The target is PxpB, a subunit of 5-oxoprolinase from Chitinophaga: MQPLGYDIIQQGENALLLNWPQRIDPAVNAAVMAAFRRLQQLSPRWVRDLIPAYASLTIVYDALYIYAELDKDVAGWVSLQVPALLSGTENITATPARQIDIPVCYDPAYGLDITALAGQKEMSVEELIALHTGRSYTVYMLGFLPGFPYMGTVAEQLVAPRLSKPRPLVPAGSVGIAGAQTGIYPLASPGGWNIIGQTPLRMFDAAREPASFCQPGDEVTFVPISAREFDQLKKQS

The starting design is an 80-residue minibinder: SSERALLRRFLRRVLRALRAFETASEDNYEFVMQQFNDGINFAIYRLSRDDDDDDDDDEYIEFDDPDEIGRVVVRLLRRI

This is the structural model for those sequences.
């Protein structure tokens, strides 16, 4: 029994979807992350991939292994096994989140949209920076752009729609706002987020273990740095 | 080679995740669509690393149909 109920939905022959209430609610995401981390820790041989989203968890499993090596009726067995593996998580207080400080240069040369966004919001650039840096953010998932940390929730005053015309190239490390989210482009990419700064950190590096700098469940605080500090940190990386 | 392997792994994860997308409620729908659009446009960008004169038409394609997303991802995987 888990404190927030989820539905179990069979997805084809090799995946199970756990579907929590589909709303933007930290308690919902905390339940998803707890289930994700529990299965990650247990690392069952028949699990091939775990794909968390804000309010769901997809479990990709090895149907052939279950059928041939464990001698089980695959769909029925998985649907019972997963809740059993997760049953202990309802009594666990939230695991302490890893705390991460991410340096960000908010100079307009790096924050390509910071002046325009501040103007649209009728605030100074300094007020915008104070609002962005003045709270911590939960990484609730990594995106399909490898290593992109989707984080929420920005102060209400910073909520802004995506750009009407996406930028053809957003530099790696660009920090942005879209809707109530903030995040960081790990690699150069087209994109429509409002870019307010840039971090010198490598958010994704295939040679690193783990390759992604952020992980789901991390708590992030942005720390403003000067352009000079940005250049120094970039050289170290 | 490592970049193409990265793109294949990424695109395969997208296909697997599309089922979670199909069950998203209206409140969560835009949230999830954004992730797919950002990632797919990244993949299109990397596969079309053609530095000819730019195409005036479109550099970012916004998809709002999960079936269309699935078809595009399959097409991109075939190019890799």
């Amino acid at each position: 029994m888990q404190p927030l109920g989820y539905d179990i939905i069979q997805q084809g022959e090799n995946a199970l979807l756990l579907n929590w209430p589909q709303r933007i609610d930290p308690a919902v995401n905390a339940a998803v992350m707890a289930a994700f981390r529990r299965l990650q820790q247990l690392s069952p041989r028949w699990v091939r991939d775990l794909i968390p989203a804000y309010a769901s968890l997809t479990i990709v499993y090895d149907a052939l292994y279950i059928y041939a090596e464990l001698d089980k009726d695959v769909a029925g067995w998985v649907s019972l096994q997963v809740p059993a593996l997760l049953s202990g998580t309802e009594n666990i207080t939230a695991t302490p989140a890893r705390q991460i400080d991410i340096p960000v240069c908010y100079d307009p040369a790096y924050g390509l949209d910071i002046t325009a966004l501040a103007g649209q919001k009728e605030m100074s650039v300094e007020e915008l920076i104070a609002l962005h840096t003045g709270r911590s953010y939960t990484v609730y998932m990594l995106g399909f752009l490898p290593g992109f940390p989707y984080m929420g929730t920005v102060a209400e005053q910073l909520v802004a729609p995506r750009l009407s015309k996406p930028r053809p190239l957003v530099p790696a490390g660009s920090v942005g706002i879209a809707g109530a989210q903030t995040g960081i482009y790990p690699l150069a990419s087209p994109g429509g987020w409002n870019i307010i700064g840039q971090t010198p950190l490598r958010m994704f590096d295939a040679a690193r273990e783990p390759a992604s700098f952020c992980q789901p469940g991390d708590e992030v605080t942005f720390v403003p740095i000067s352009a000079r500090e940005f250049d120094q940190l970039k050289k170290q990386s | 080679s490592s970049e193409r392997a990265l793109l294949r792994r990424f695109l395969r994860r997208v296909l697997r995740a599309l089922r979670a997308f199909e069950t998203a409620s209206e409140d969560n729908y835009e949230f999830v669509m954004q992730q797919f659009n950002d990632g797919i446009n990244f993949a299109i960008y990397r596969l079309s690393r053609d530095d000819d004169d730019d195409d005036d038409d479109d550099e970012y394609i916004e998809f709002d149909d999960p079936d269309e997303i699935g078809r595009v991802v399959v097409r991109l995987l075939r190019r890799i």

The binder meets the target with two helices and nearby loops. Helix 1 lies against target strand residues such as L17, I51 and V60. Helix 2 runs from target Q22 and I24, past Y150 and R162, toward P190, and both helices touch target F144. Every structure and binding outcome here is computed, not measured. Each candidate carries one or more binder substitutions and is compared with the reference, the best design so far.

## Positions 20, 35 and 46

Binder A20 rests on target L17, binder Q35 on target M141, F144 and Y150, and binder R46 grazes target L187 and A188. Is A20G+Q35K+R46Q a predicted improvement or a regression?

A regression. Binder G20 loses target L17, K35 trades target Y150 for G143 and a hydrogen bond to the L142 backbone, and Q46 has no steady partner. A helix-loosening glycine and a charge among nonpolar groups are both plausible costs.

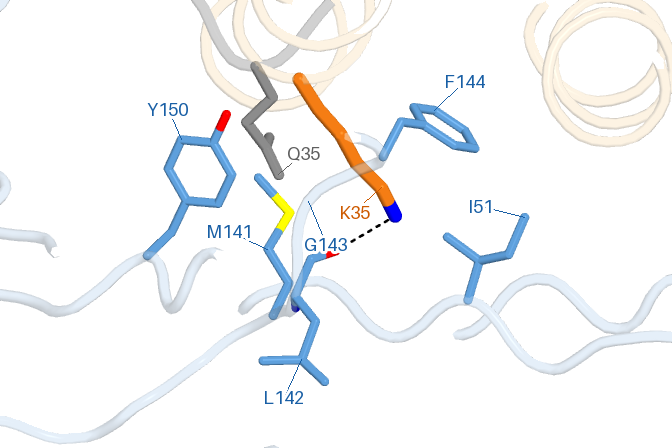
Q35K near target M141, L142, F144 and Y150, with the old side chain gray, the new one orange and target residues blue. These views use one predicted model apiece and draw its polar contacts as dashes; the discussion ignores those that don't recur across predictions.

## Position 6

Binder L6, in helix 1, leans on target F204. Would L6A bind more poorly in the model?

Yes, it would. Alanine makes no lasting contact, probably because it is too short to reach the ring.

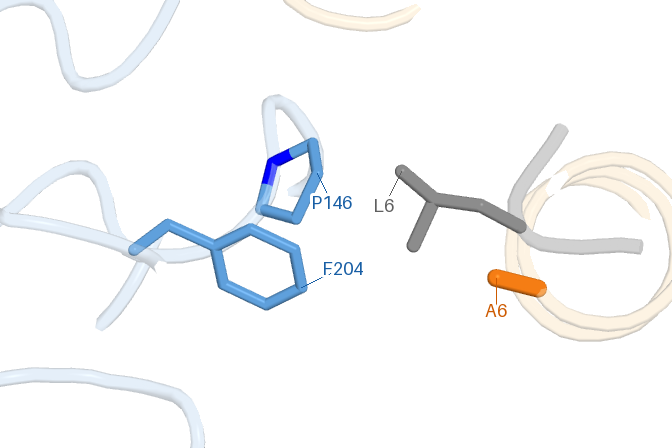
L6A beside target P146 and F204.

## Positions 19, 45 and 59

Binder R19 touches target Q11, binder Y45 lies against target L169 and P190, and binder E59 has no steady partner. Any predicted penalty from R19V+Y45E+E59L?

Yes, a penalty. Binder V19 keeps target Q11 and L59 only brushes target P190, while binder E45 loses target L169. A carboxylate may be a poor replacement for a ring on this nonpolar patch.

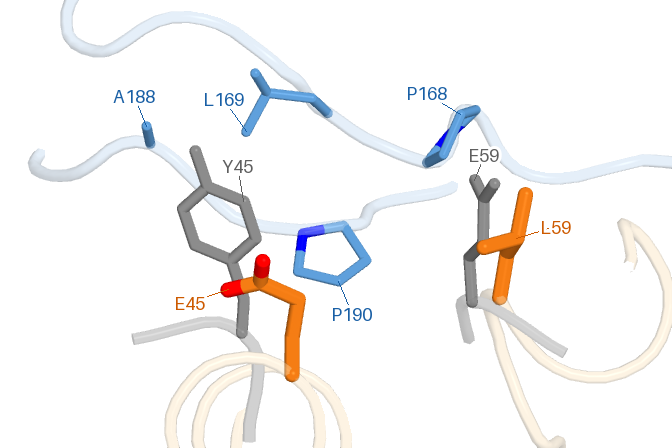
Y45E and E59L near target L169 and P190.

## Positions 6, 59 and 60

Binder L6 touches target F204, and binder E59 is free. In the same loop as E59, binder Y60 hydrogen-bonds to target R162 and covers P166, P190 and G191. Could L6M+E59F+Y60V boost predicted binding?

No, it likely reduces it. Binder M6 adds target P146 and F59 finds no partner. The binder's new V60 keeps target P166 and P190 but loses R162 and G191, so its shorter reach may contribute.

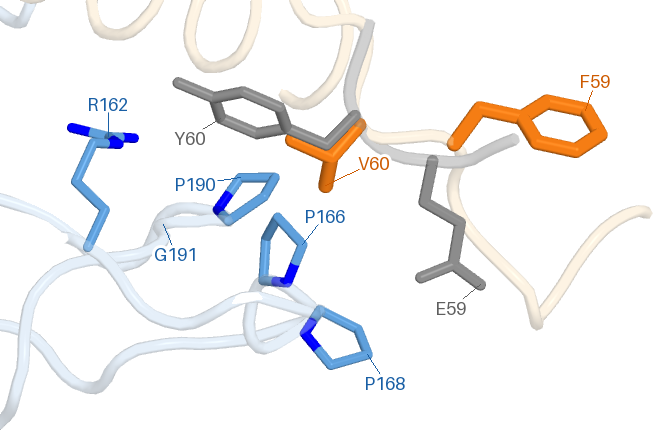
Y60V and E59F near target R162, P166 and P190.

## Position 34

Binder Q34, in helix 2, sits against target R162. How does Q34N compare with the reference in predicted affinity?

It outperforms it and becomes the new reference. Asparagine hydrogen-bonds to target R162, Q181 and the A178 backbone. Being one carbon shorter seems to put the amide where these polar partners can use it.

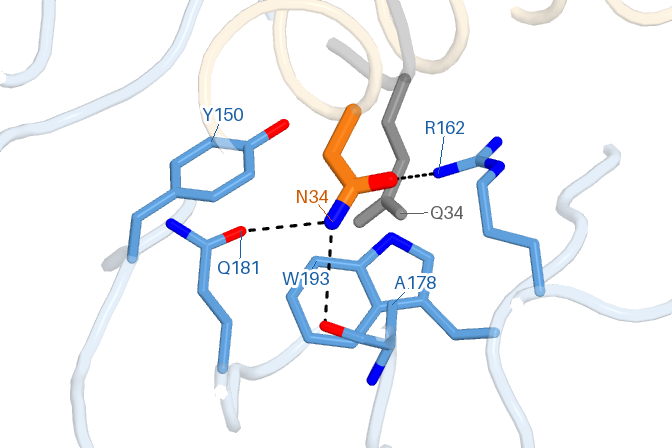
Q34N among target R162, A178 and Q181.

## Position 31

Binder F31, in helix 2, nestles among target I24, Y54, Y140, A180 and Q181. Does F31A disrupt the modelled association?

Yes, severely. Alanine only grazes target Q181, and helix 1 loses contacts with target N19, I51 and F144. The ring appears to fill a pocket and help seat the whole binder.

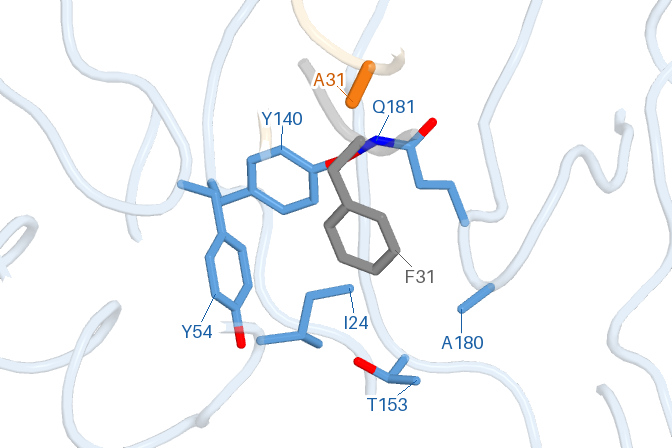
F31A among target I24, Y54, Y140 and Q181.

## Positions 15, 27 and 45

Binder L15 brushes target Q11, binder D27 skims target Q22 through I24, and binder Y45 covers target L169 and P190. Is L15F+D27N+Y45R a predicted step forward or back?

A long step back. Binder N27 gains a hydrogen bond to the target Q22 backbone, but F15 has no steady contact, R45 loses target L169, and helix 1 sheds contacts. The missing tyrosine is again a suspect, though not an isolated one.

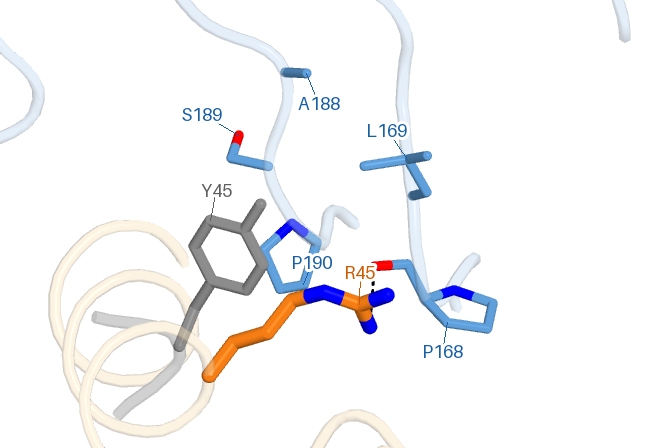
Y45R near target L169 and P190.

## Positions 31, 34 and 35

Binder F31 fills its pocket, binder N34 bonds to target R162, A178 and Q181, and binder Q35 bonds to the target P52 backbone. Is it true that F31M+N34P+Q35M is expected to bind more weakly?

Yes. Binder M31 retains only target I24 and Y54. Binder M35 sits on target M141, F144 and Y150, but the hydrogen bonds from positions 34 and 35 vanish. Proline probably also strains helix 2.

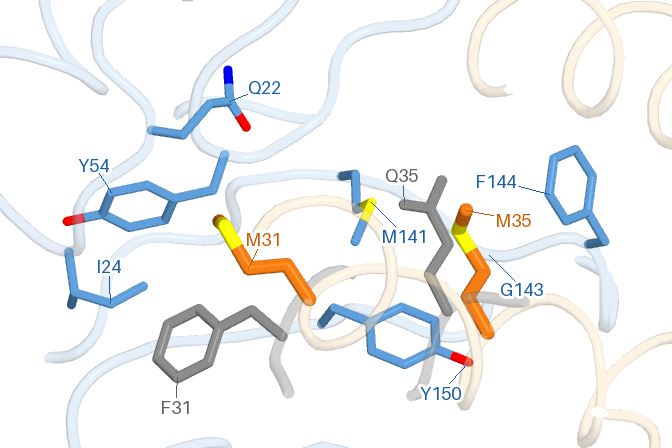
F31M and Q35M near target I24, Y54, M141 and F144.

## Positions 36, 45 and 62

Binder F36 touches target F144, and binder Y45 covers target L169 and P190. Binder loop residue E62 forms a salt bridge with target R162 and touches P166. Does F36I+Y45L+E62F carry a predicted cost?

Yes, a heavy one, and the binder shifts position. Binder I36 keeps target F144, L45 keeps only target P190, and F62 has no stable contact. The lost salt bridge and thinner packing may both matter.

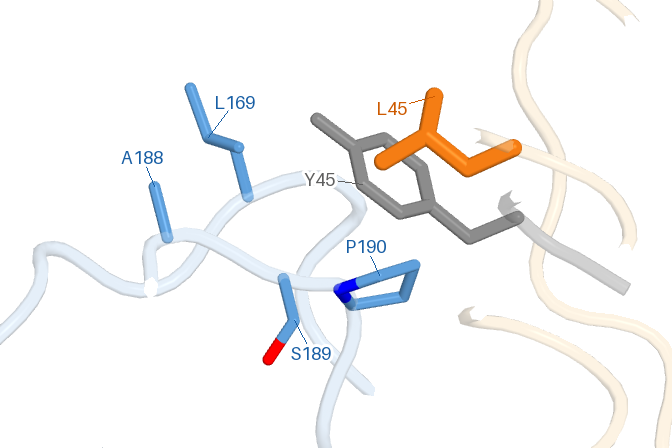
Y45L near target L169 and P190.

## Positions 18, 24 and 28

Binder L18 and A24 graze target Q11 and Q22, respectively. Binder N28 hydrogen-bonds to target Q22 and touches R23 and I24. Could L18Y+A24Q+N28H strengthen modelled binding?

No, it likely weakens it. Binder Q24 and H28 both bond to target Q22, while binder Y18 has no steady partner. Contacts with target R23 and the P52 backbone disappear, but no clear cause emerges.

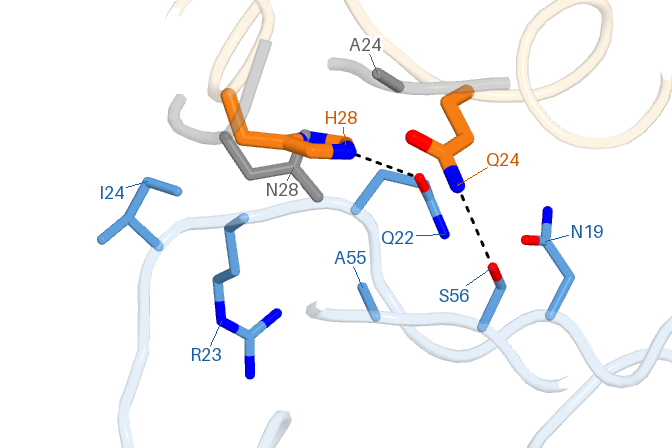
N28H and A24Q around target Q22, R23 and I24.

## Positions 16, 37 and 62

Binder R16 rests on target V60, binder N37 grazes target R162, and binder E62 pairs with that arginine. How does R16Y+N37M+E62Y compare in predicted affinity?

It beats the reference, and all three substitutions carry forward. Binder Y16 spreads over target A15, I51 and V60 and hydrogen-bonds to N14 and, through its backbone, Q11. Binder Y62 lies along target S164, K165 and P166, while binder M37 still only grazes R162. Broader ring packing may outweigh the lost salt bridge, though the credit cannot be divided.

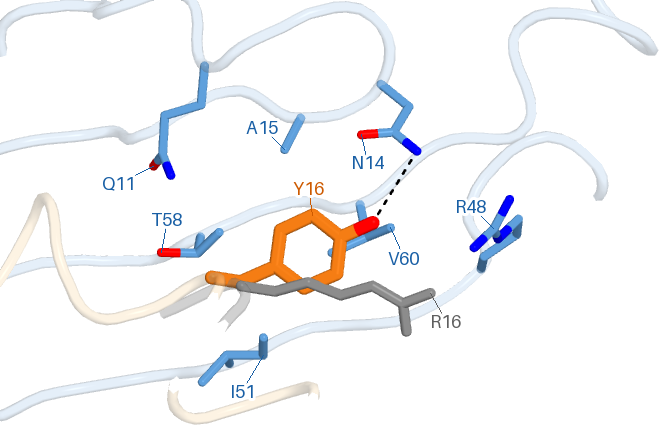
R16Y near target N14, A15, I51 and V60.

## Positions 24, 35 and 57

Binder A24 brushes target Q22, binder Q35 now bonds to the target P52 and Y54 backbones, and binder D57 has no steady contact. Does A24F+Q35A+D57P disturb the predicted association?

Yes, it does. Binder F24 settles on target Q22 and binder P57 stays unengaged. Binder A35 touches target M141, F144 and Y150 but has no amide for those backbone bonds, a plausible source of the loss.

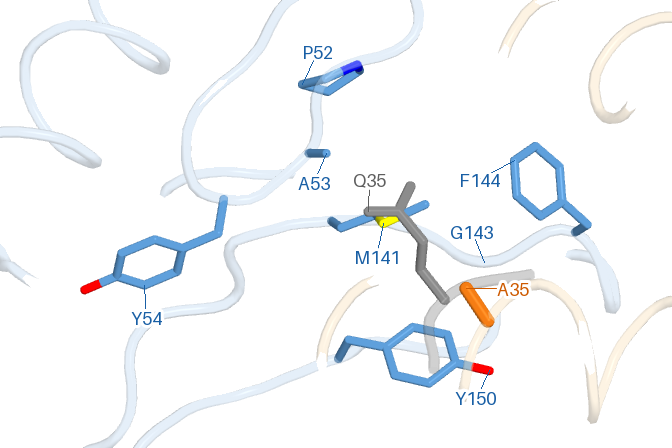
Q35A near target P52, Y54, M141 and Y150.

## Positions 6, 39 and 60

Binder L6 and G39 now just skim target F144, while binder Y60 covers target P166 and P190. Is L6M+G39A+Y60T better or worse in the model?

Worse. Binder A39 reaches target F144, but M6 and T60 have no steady contacts, and Y16 loses its hydrogen bonds. As with valine earlier, a small residue at 60 may cover the target prolines too poorly.

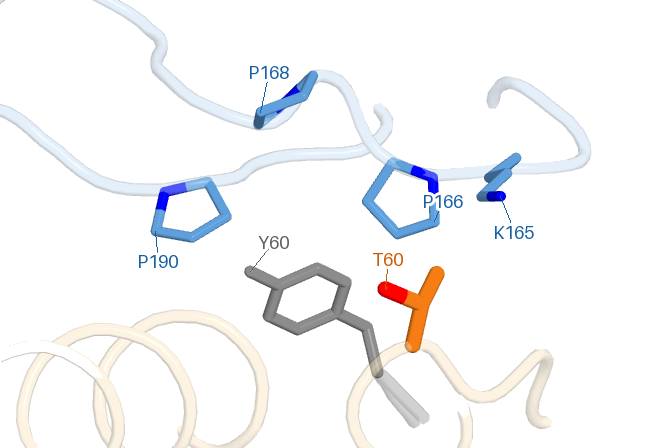
Y60T near target P166 and P190.

## Positions 20, 28 and 31

Binder A20 grazes target L17 and S56, binder N28 bonds to target Q22, and binder F31 occupies its pocket. Should we expect weaker binding from A20M+N28L+F31D?

We should. Binder M20 reaches target A53, and binder L28 contacts target Q22, R23, I24 and Y54. Binder D31 hardly engages the pocket, and a short, charged side chain in that largely nonpolar space is the likeliest liability.

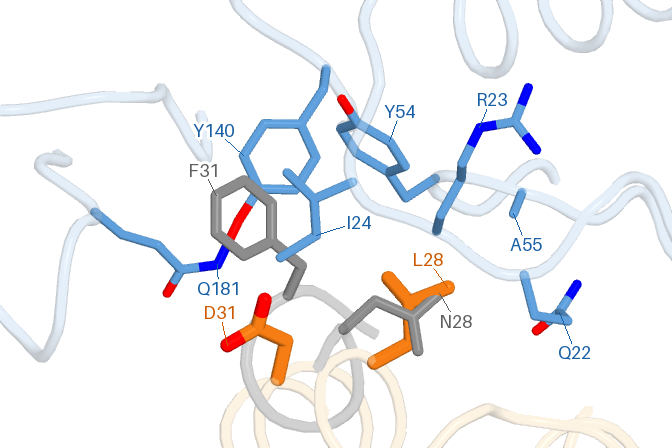
N28L and F31D near target Q22, I24, Y54 and Y140.

## Position 32

Binder V32, in helix 2, lightly touches target A53 and Y54. Any predicted penalty from V32F?

Yes, there is one. The ring reaches target Q22 and Y54, while binder Y16 and R19 lose contacts. The extra bulk may nudge the binder out of place, although the contacts alone do not establish that.

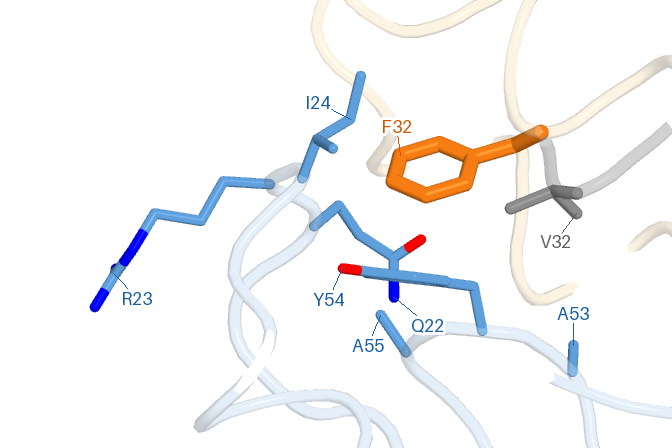
V32F beside target Q22, A53 and Y54.

## Position 36

Binder F36 now rests on target I51. Could F36V raise the predicted affinity?

No, it likely lowers it sharply. Valine makes no steady target contact, and binder Y16 and R19 lose the same contacts as with V32F. With this set of neighbors, the smaller side chain may leave a gap that nothing makes up for.

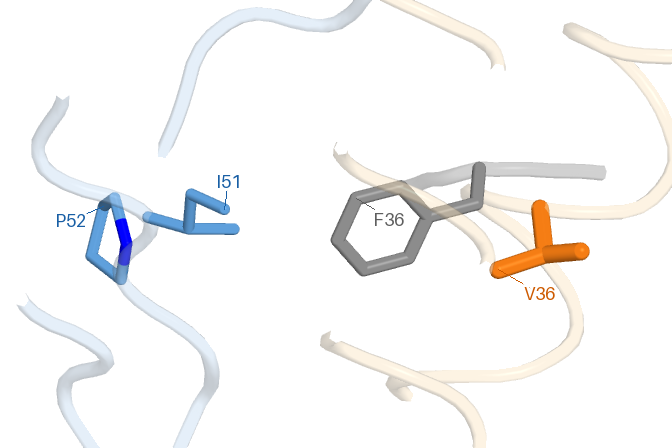
F36V near target I51 and P52.

## Positions 28, 32 and 36

Binder N28 bonds to target Q22 and touches R23, binder V32 skims target A53 and Y54, and binder F36 rests on target I51. How does N28V+V32N+F36V measure up in predicted affinity?

It surpasses the reference and replaces it. Binder V28 lies against target Q22, R23 and I24, and binder N32 hydrogen-bonds to the target Y54 backbone. Binder F31 adds target G152 and a bond from its backbone to Q181.

Binder V36 still lacks a partner, and the same helix 1 contacts are lost, so those losses alone cannot explain the previous two outcomes. Since F36V fares so poorly alone, the gain probably comes from N28V, V32N or their interplay with it.

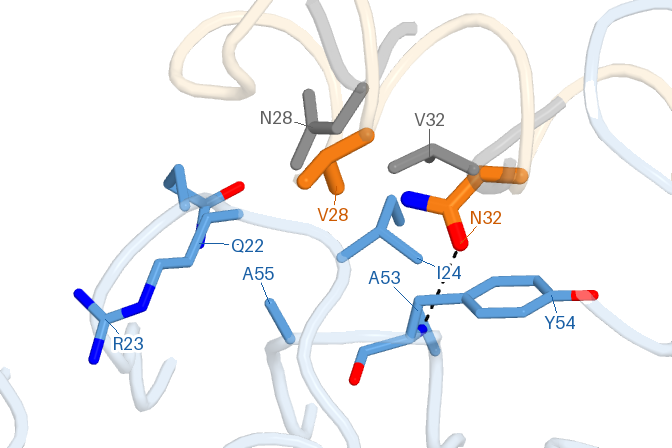
N28V and V32N near target Q22, R23, I24 and Y54.

## Positions 7, 31 and 39

Binder L7 touches target F144, binder F31 fills its pocket, and binder G39 brushes target F144 and L145. Does L7F+F31Y+G39I disrupt the computed association?

Yes. Binder Y31 bonds to target T153 but loses G152, A180 and the backbone bond to Q181. Binder F7 loses target F144, and as binder I39 settles on F144 and L145, binder F42 leaves F144 and D38 stops bonding to target Y150. Crowding from the hydroxyl or the isoleucine could be responsible.

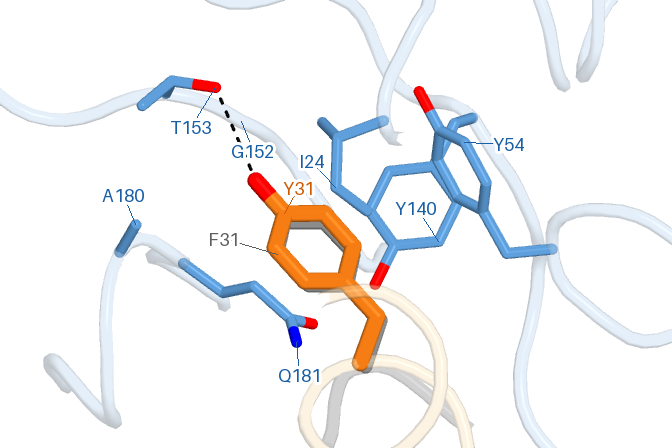
F31Y among target Y54, G152, T153, A180 and Q181.

## What the target wants

The best design carries R16Y+N28V+V32N+Q34N+F36V+N37M+E62Y and is predicted to bind far better than the start, with a confidently modelled interface: SSERALLRRFLRRVLYALRAFETASEDVYEFNMNQVMDGINFAIYRLSRDDDDDDDDDEYIYFDDPDEIGRVVVRLLRRI

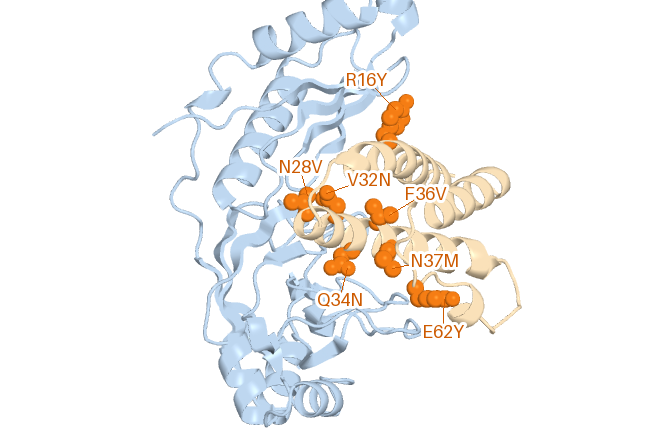
The final complex, with the target pale blue, the binder pale orange and side chains that differ from the start as orange spheres.

The predictions favor phenylalanine at binder position 31, in the pocket lined by target I24, Y54 and Y140. Nearby they favor compact amides: binder N34 for target R162 and the A178 backbone and, in combination with V28, binder N32 for the target Y54 backbone.

Tyrosines suit the flanks, with binder Y16 over target I51 and V60, and binder Y45, Y60 and Y62 along the loops bearing target P166 and P190. That evidence comes from combined substitutions. Binder L7, F10 and F42 give target F144 nonpolar cover, while binder R13 and D38 pair with target D49 and R162. These five are supported by their contacts rather than by isolated tests.

The predictions argue against small or charged residues at binder position 31, a bulky ring at 32, and shrinking L6 or F36 without other changes. Candidates that replace Q35, Y45 or Y60 also fall behind, though always with other substitutions present. Context matters: F36V is a large predicted loss alone, yet belongs to the best design alongside N28V+V32N.